# Substitutions in a minibinder against a Cryptosporidium protein

The target is a C-CAP/cofactor C-like domain-containing protein from Cryptosporidium.

Target sequence: MPLGSISNLIKKNIELRSGELSNELKIENVHESTLKILSGVDKVEISDASSCTILVGPVTTSIFINKCKNCIICVTCRQIRLHNSEGVQVWLSCCTPPLMENCKHITFDLREKTNSNYYREYESHLKKKNVDNCEFLSLERFTVSDFSWLRLQSSPNWSLGKIELSTIL

Starting binder sequence: NEEEEDERLLILIRLAMAYYLREHTGEDGDRAADVWLEYKDKGALEFGEAMIEFFRENASEDASEEFLNALEELEEFVRRMR

Here is the predicted structure of the unmutated complex.
Amino acid sequence: MPLGSISNLIKKNIELRSGELSNELKIENVHESTLKILSGVDKVEISDASSCTILVGPVTTSIFINKCKNCIICVTCRQIRLHNSEGVQVWLSCCTPPLMENCKHITFDLREKTNSNYYREYESHLKKKNVDNCEFLSLERFTVSDFSWLRLQSSPNWSLGKIELSTIL
Amino acid sequence: NEEEEDERLLILIRLAMAYYLREHTGEDGDRAADVWLEYKDKGALEFGEAMIEFFRENASEDASEEFLNALEELEEFVRRMR
């Protein structure tokens, strides 16, 4: 049976590869851990994670991040939503503007293409799934919808930044 | 005035959406986000009507009182603007 969830981890380093994962993956209740998910999945939910670094292979539909604190999350996806999270840094390629609700201190760093074998395999996986045709948002067009910010001015709960990823990639 | 009404409508849409997304973490939430992104740059009335239609067709049978109240307020406001 393919693995559909990863849960209840403390101070672990986990690496998972293709053939071990279901189409939908739930990562929940993980702390002080590093997770490398080295295959494509259709949908990912990450909930109740703290002080984690989570690298996810290409997500063909959406990633949902809930109740996460002080995490670094690396993902390529179509859609990303964050709820009830604080201090999350996302190294991100996405096709639509992120959506947030009840979040603070969220940092987005837009991925640039790289020559690493990991990212070439990543793009190859997207093509094999016939996941075509969203253009990833460029820096100039990047915006975020913050549903806890009930004013029309820009939300203070997110920012663009640079995330140091040299040891992970 | 018209600008003030549009701003209030946009706030009501955001509030209803916040409660909906809080309660729908799966595909229904993904679809709500897609409708939001398709309509958010259209006129406020058209945007509100699209979101109300989506919410009416896709609210869970055990939707929270908070969501239902937000949706009802949004519906009333849109009705008054017509």
């Amino acid at each position: 049976m393919p693995l559909g969830s990863i849960s209840n981890l403390i101070k672990k380093n986990i690496e998972l590869r293709s053939g071990e994962l279901s189409n939908e993956l739930k990562i929940e209740n993980v702390h002080e851990s590093t997770l490398k998910i080295l295959s494509g999945v259709d949908k990912v939910e990450i909930s109740d994670a703290s002080s984690c670094t989570i690298l996810v292979g290409p997500v063909t539909t959406s990633i949902f991040i809930n109740k996460c604190k002080n995490c670094i999350i690396c993902v390529t996806c179509r859609q990303i939503r964050l709820h009830n999270s604080e201090g999350v840094q996302v190294w991100l390629s996405c096709c639509t503007p992120p959506l947030m609700e009840n979040c603070k201190h969220i940092t987005f760093d837009l991925r640039e293409k790289t020559n690493s074998n990991y990212y070439r395999e990543y793009e190859s996986h997207l093509k094999k799934k016939n996941v075509d045709n969203c253009e990833f948002l460029s820096l100039e067009r990047f915006t975020v919808s913050d549903f806890s910010w009930l004013r029309l001015q820009s939300s203070p709960n997110w920012s663009l930044g640079k995330i140091e990823l040299s040891t992970i990639l | 005035n018209e600008e003030e009404e549009d701003e209030r409508l946009l706030i009501l849409i955001r509030l209803a959406m916040a409660y909906y997304l809080r309660e729908h973490t799966g595909e229904d939430g993904d679809r709500a986000a897609d409708v939001w992104l398709e309509y958010k740059d259209k006129g406020a009335l058209e945007f509100g009507e699209a979101m109300i239609e989506f919410f009416r067709e896709n609210a869970s049978e055990d939707a929270s009182e908070e969501f239902l109240n937000a949706l009802e307020e949004l519906e009333e406001f849109v009705r008054r603007m017509r």

All structures and outcomes here are computed predictions, and real binding may differ.

1. Binder Leu21, in the first helix, rests against target Phe147. Would the leucine 21 to glutamate variant bind the target better or worse than the starting design? Result: Far worse, by prediction. The variant has no reliable placement on the target, probably because a charged group suits this hydrophobic contact poorly. The starting design remains the parent, the best design so far.

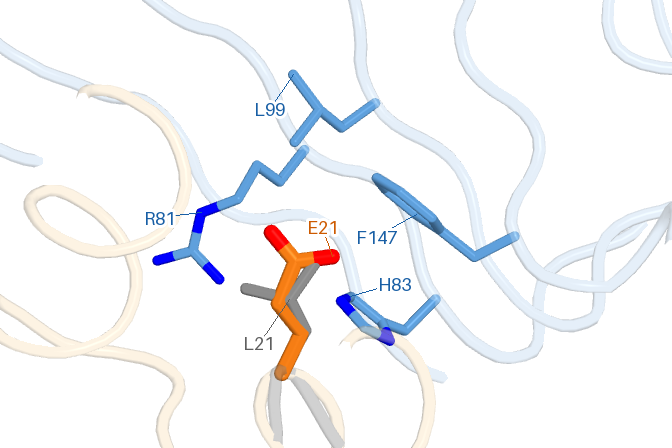
Leucine 21 to glutamate, overlaid on the parent's pose, with the old side chain gray, the new one orange, and target Arg81, His83, Leu99 and Phe147 blue. Here and below, any dashes link polar atoms that lie close in one sampled model; some don't hold up in repeat predictions, and the text doesn't count them.

2. This variant changes glutamate 7 to valine and glycine 26 to tryptophan. Glu7, in the binder's first helix, touches target Leu152, while Gly26, in its loop, makes a backbone hydrogen bond to target Arg81. Does binding go down? Result: Yes, predicted binding falls, and the parent stays. Both contacts survive, and Trp26 reaches target Lys43, Val44, Glu45 and Phe64. However, binder Thr25 loses target Phe64 and Arg81, and binder Asp30 loses its salt bridge to Lys43. The ring may displace its neighbours, though neither substitution is tested alone.

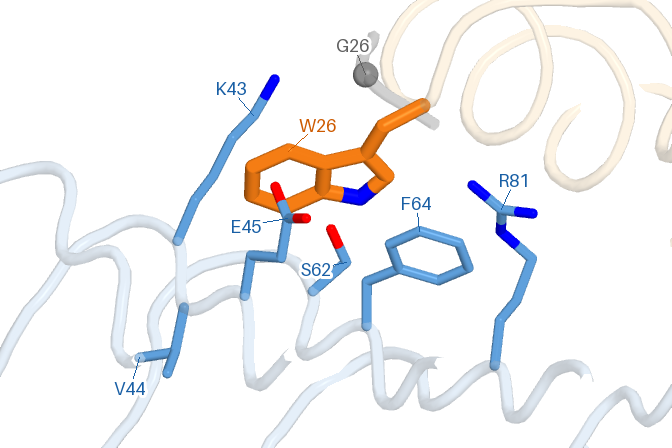
Glycine 26 to tryptophan, with target Lys43, Val44, Glu45, Phe64 and Arg81.

3. Consider arginine 14 to methionine, at a first-helix position touching target Phe147. Does it raise, lower or preserve binding? Result: It raises predicted binding, and this variant becomes the parent. Met14 lies against target Leu150, and binder Leu37 gains contact with target Leu99. An uncharged, flexible chain probably suits this hydrophobic stretch better.

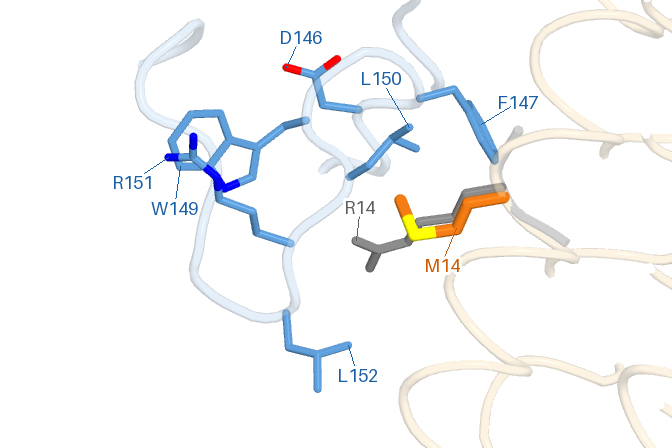
Arginine 14 to methionine, with target Phe147, Trp149, Leu150 and Leu152.

4. Binder Ala33, in the second helix, sits against target Leu99. How does alanine 33 to glycine rate for binding? Result: Most likely harmful, according to the model, so it is dropped. Gly33 only grazes target Gln79 and Leu99. Removing the methyl group probably costs packing and may loosen the helix.

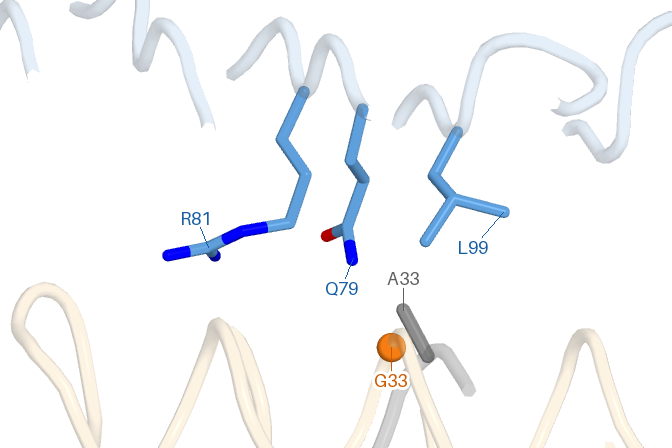
Alanine 33 to glycine, with target Gln79, Arg81 and Leu99.

5. Binder Gly29, in the second helix, makes only faint contact with target Arg81. Is glycine 29 to tyrosine better than the parent, worse or the same? Result: Far worse in predicted binding, and the parent stays. Tyr29 presses against Arg81, but binder Thr25 and Gly26 lose their backbone hydrogen bonds to that residue, and binder Asp30 loses its bond to target Ser62. The ring seems to crowd a polar network.

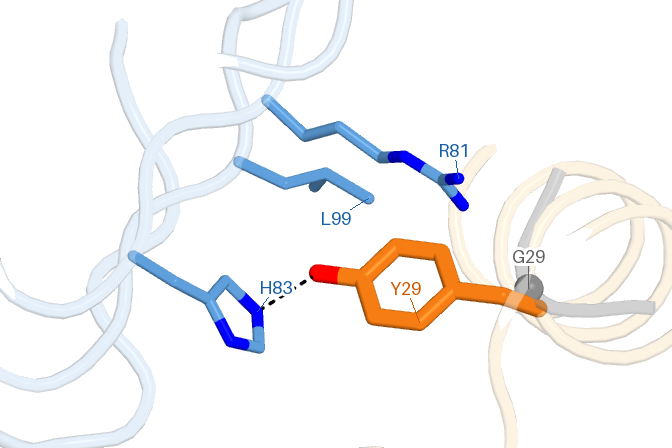
Glycine 29 to tyrosine, with target Arg81, His83 and Leu99.

6. This variant combines alanine 18 to lysine with histidine 24 to asparagine. Ala18, in the first helix, touches target Phe147, and His24, in the loop, brushes target Arg81. Would it bind better or worse than the parent? Result: Better, by prediction, and both substitutions carry forward. Lys18 contacts Phe147 and target Glu101, while Asn24 remains peripheral. Binder Ile11 and Trp36 add packing against target Arg151 and Ser145, respectively. Lysine's long chain and positive tip plausibly suit its aromatic and acidic neighbours, but either substitution could contribute.

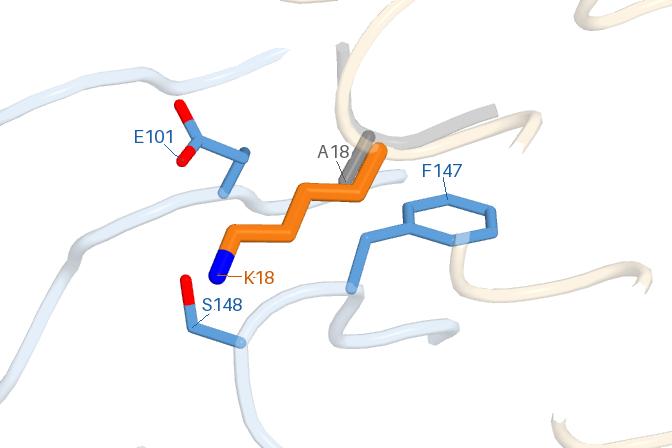
Alanine 18 to lysine, with target Glu101, Phe147 and Ser148.

7. Binder Lys18 now spans target Glu101 and Phe147. Does binding fall after changing lysine 18 to glycine? Result: Yes, it is expected to fall, so lysine stays. Gly18 hardly reaches either residue. This suggests that the side chain is useful, although glycine may also destabilize the helix.

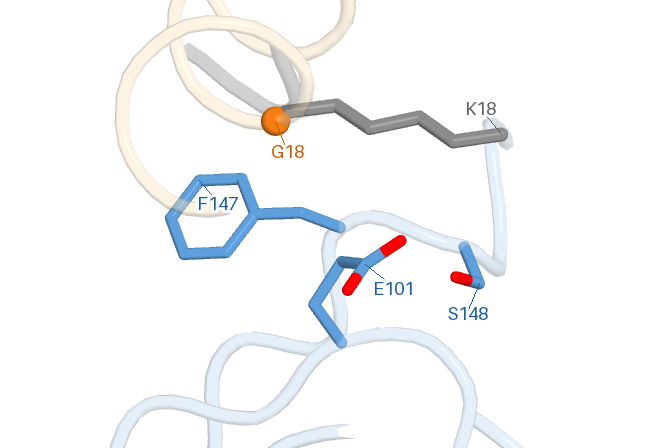
Lysine 18 to glycine, with target Glu101, Phe147 and Ser148.

8. Consider leucine 15 to lysine, at a first-helix position that just skims target Leu150. Does it raise, lower or preserve binding? Result: It roughly preserves predicted binding, and the parent is retained. Lys15 makes fuller contact with Leu150 to no clear benefit, perhaps because it lies at the edge of the interface.

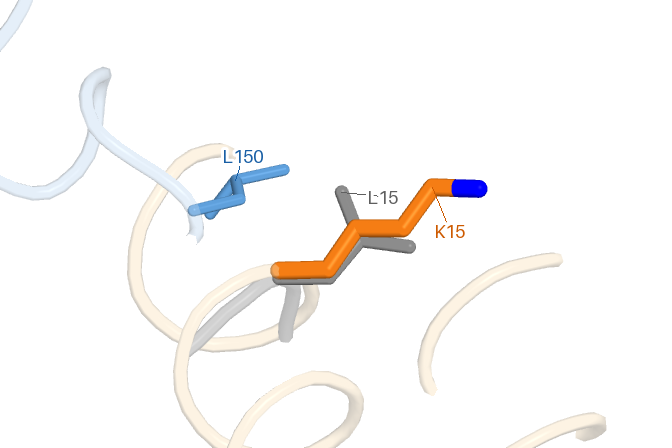
Leucine 15 to lysine, with target Leu150.

9. In the second helix, binder Asp34 forms a salt bridge with target Arg78 and a hydrogen bond with target Gln79. Binder Trp36 lies against target Ser145 and Phe147 and hydrogen-bonds to the serine. How do aspartate 34 to asparagine and tryptophan 36 to glutamine rate together? Result: Very harmful, the model predicts, and neither is kept. Asn34 has no stable contact, and Gln36 retains only the hydrogen bond. The binder shifts, forming other salt bridges, while its Met14 and Met17 lose target Leu150 and Phe147. The missing charge, the missing ring or both could be responsible.

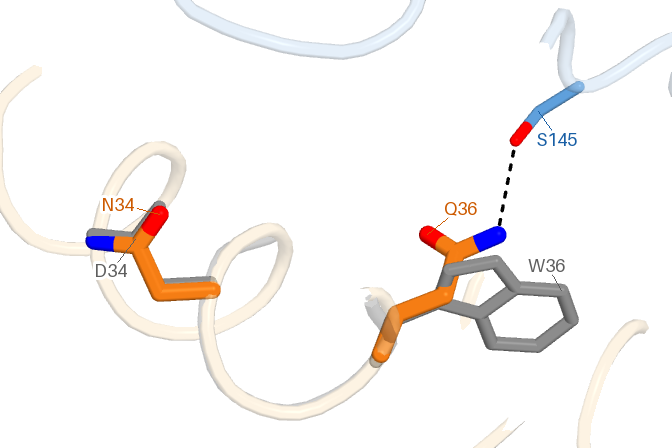
Aspartate 34 to asparagine and tryptophan 36 to glutamine, with target Ser145 and the parent overlaid on the new pose.

10. Binder Asn24 scarcely meets target Arg81. Is asparagine 24 to glutamine better than the parent, worse or the same? Result: About the same in predicted binding, so asparagine stays. Gln24 gains a backbone hydrogen bond to Arg81, which evidently does not by itself ensure an improvement.

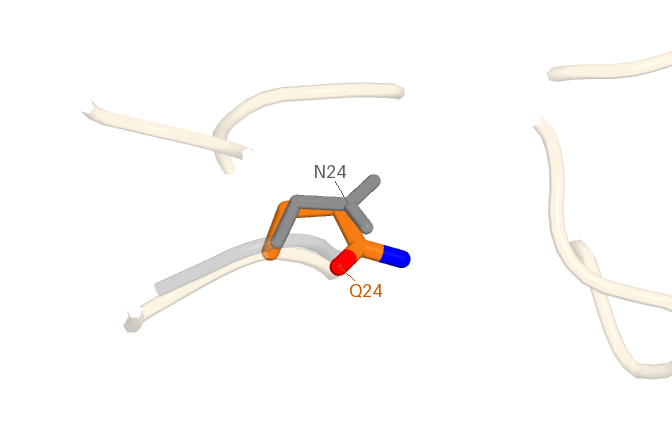
Asparagine 24 to glutamine, with no target residue near enough to show.

11. In the binder's loop, Thr25 touches target Phe64 and hydrogen-bonds through its backbone to target Arg81. Would the threonine 25 to tryptophan variant bind better or worse? Result: Worse than the parent, as modelled, and it is set aside. Trp25 keeps both contacts and adds target Asn66, but binder Gly26 loses its bond to Arg81. The larger side chain may distort the loop.

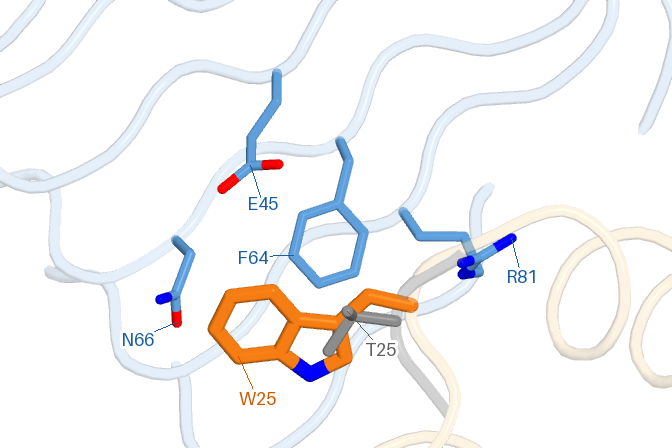
Threonine 25 to tryptophan, with target Glu45, Phe64, Asn66 and Arg81.

12. The methyl group of binder Ala33 meets target Leu99. Does binding drop with alanine 33 to isoleucine? Result: Yes, predicted binding drops sharply, and alanine stays. Ile33 touches target Gln79, Arg81 and Leu99, but binder Leu37 loses Leu99, binder Trp36 loses its hydrogen bond to target Ser145, and binder Ile11 loses target Arg151. Since glycine also fares worse, this space seems sized for a small side chain.

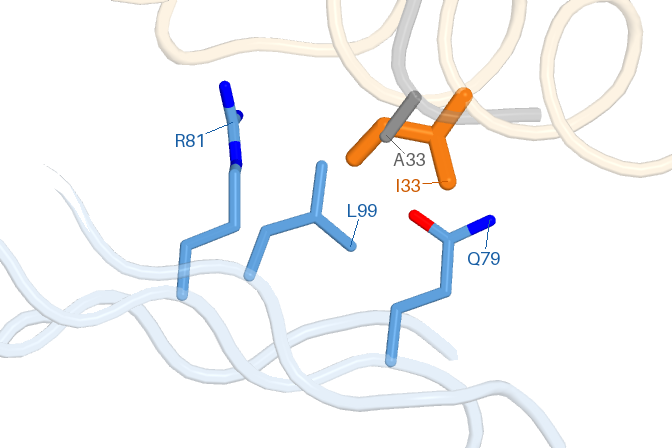
Alanine 33 to isoleucine, with target Gln79, Arg81 and Leu99.

13. Consider aspartate 30 to proline, in the second helix. Asp30 forms salt bridges with target Lys43 and Arg81, a hydrogen bond with target Ser62 and a backbone hydrogen bond with target Gln79. Is binding raised, lowered or preserved? Result: Greatly lowered in the prediction, so the parent stands. Pro30 merely rests against Arg81, and binder Thr25 and Gly26 lose their bonds to that arginine. The carboxylate probably organizes this basic patch, and proline may also strain the backbone.

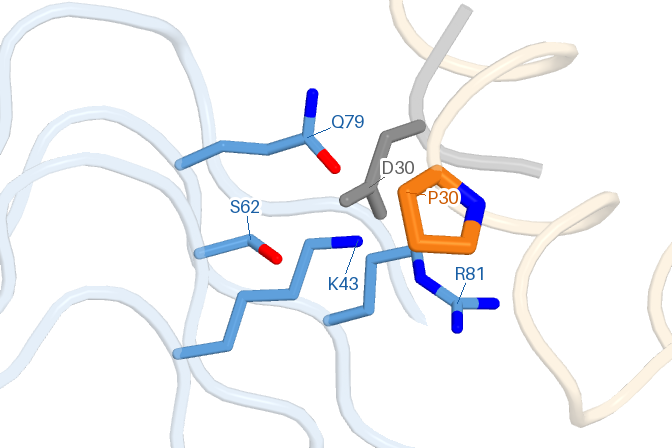
Aspartate 30 to proline, with target Lys43, Ser62, Gln79 and Arg81.

14. Binder Met17, in the first helix, lies against target Phe147. How does methionine 17 to tryptophan rate? Result: Very harmful to computed binding, and it is discarded. Trp17 only brushes target Pro97 and Ser145. The binder shifts, and although its Met14 gains Phe147, its Leu21 loses that contact and its Thr25 loses the bond to target Arg81. A rigid double ring probably cannot fit where methionine bends into place.

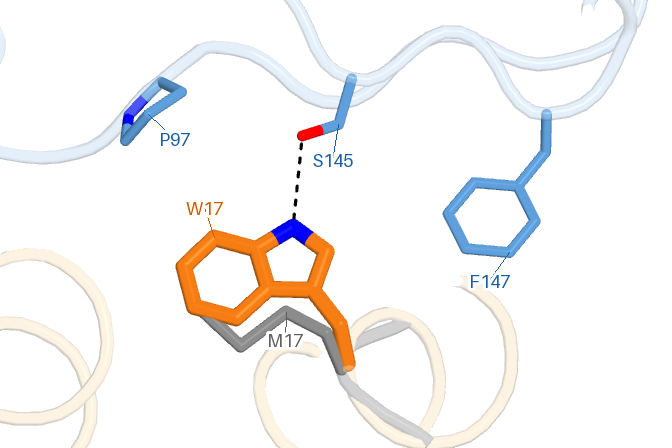
Methionine 17 to tryptophan, with target Pro97, Ser145 and Phe147 and the parent overlaid on the new pose.

15. Binder Leu37, in the second helix, touches target Thr96, Pro97 and Leu99. Is leucine 37 to asparagine better than the parent, worse or the same? Result: Better in predicted binding, and it is kept. Asn37 gives up Leu99, retains Thr96 and Pro97, and hydrogen-bonds to the Pro97 backbone. Binder Lys40 also reaches Pro97. The amide likely satisfies a backbone carbonyl that leucine can only cover.

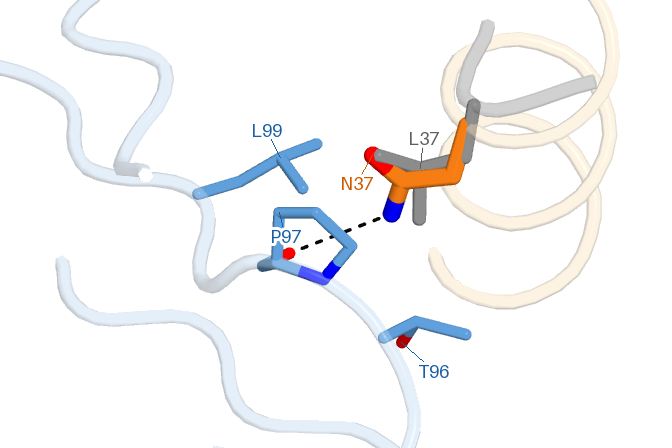
Leucine 37 to asparagine, with target Thr96, Pro97 and Leu99.

The best design overall carries arginine 14 to methionine, alanine 18 to lysine, histidine 24 to asparagine and leucine 37 to asparagine. It is predicted to bind far better than the start, with a confidently modelled interface.

Final binder sequence: NEEEEDERLLILIMLAMKYYLRENTGEDGDRAADVWNEYKDKGALEFGEAMIEFFRENASEDASEEFLNALEELEEFVRRMR

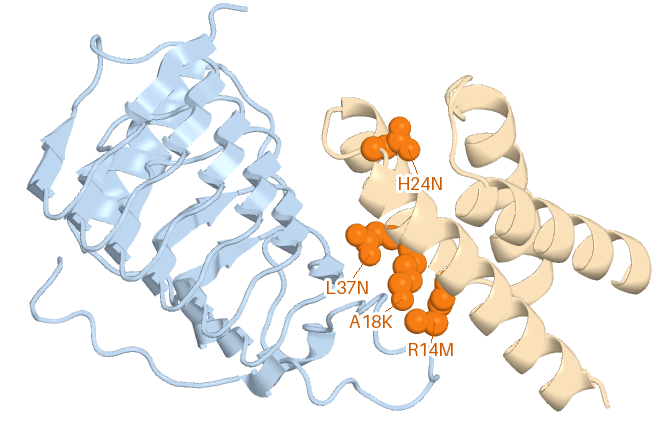
The final complex, with the target pale blue, the binder pale orange and the substituted side chains as orange spheres.

The predictions favor a hydrophobic first-helix face against the target loop from Phe147 to Leu152, supplied by binder Leu10, Ile11, Met14, Met17 and Leu21, with Lys18 alongside. In the second helix they favor Asp30 facing target Lys43 and Arg81, a small alanine at 33, and a hydrogen-bonding amide at 37. Binder Asp34 and Trp36 also appear worth keeping, though they are tested only together. Binder positions 15 and 24 tolerate the changes tried.

The predictions disfavor a negative charge at binder position 21, proline at 30, glycine at 18 or 33, and added bulk at 17, 25, 29, 33 and possibly 26. Larger side chains in or near the binder's loop can add contacts yet lower predicted binding, apparently by disturbing the loop's backbone hydrogen bonds to target Arg81.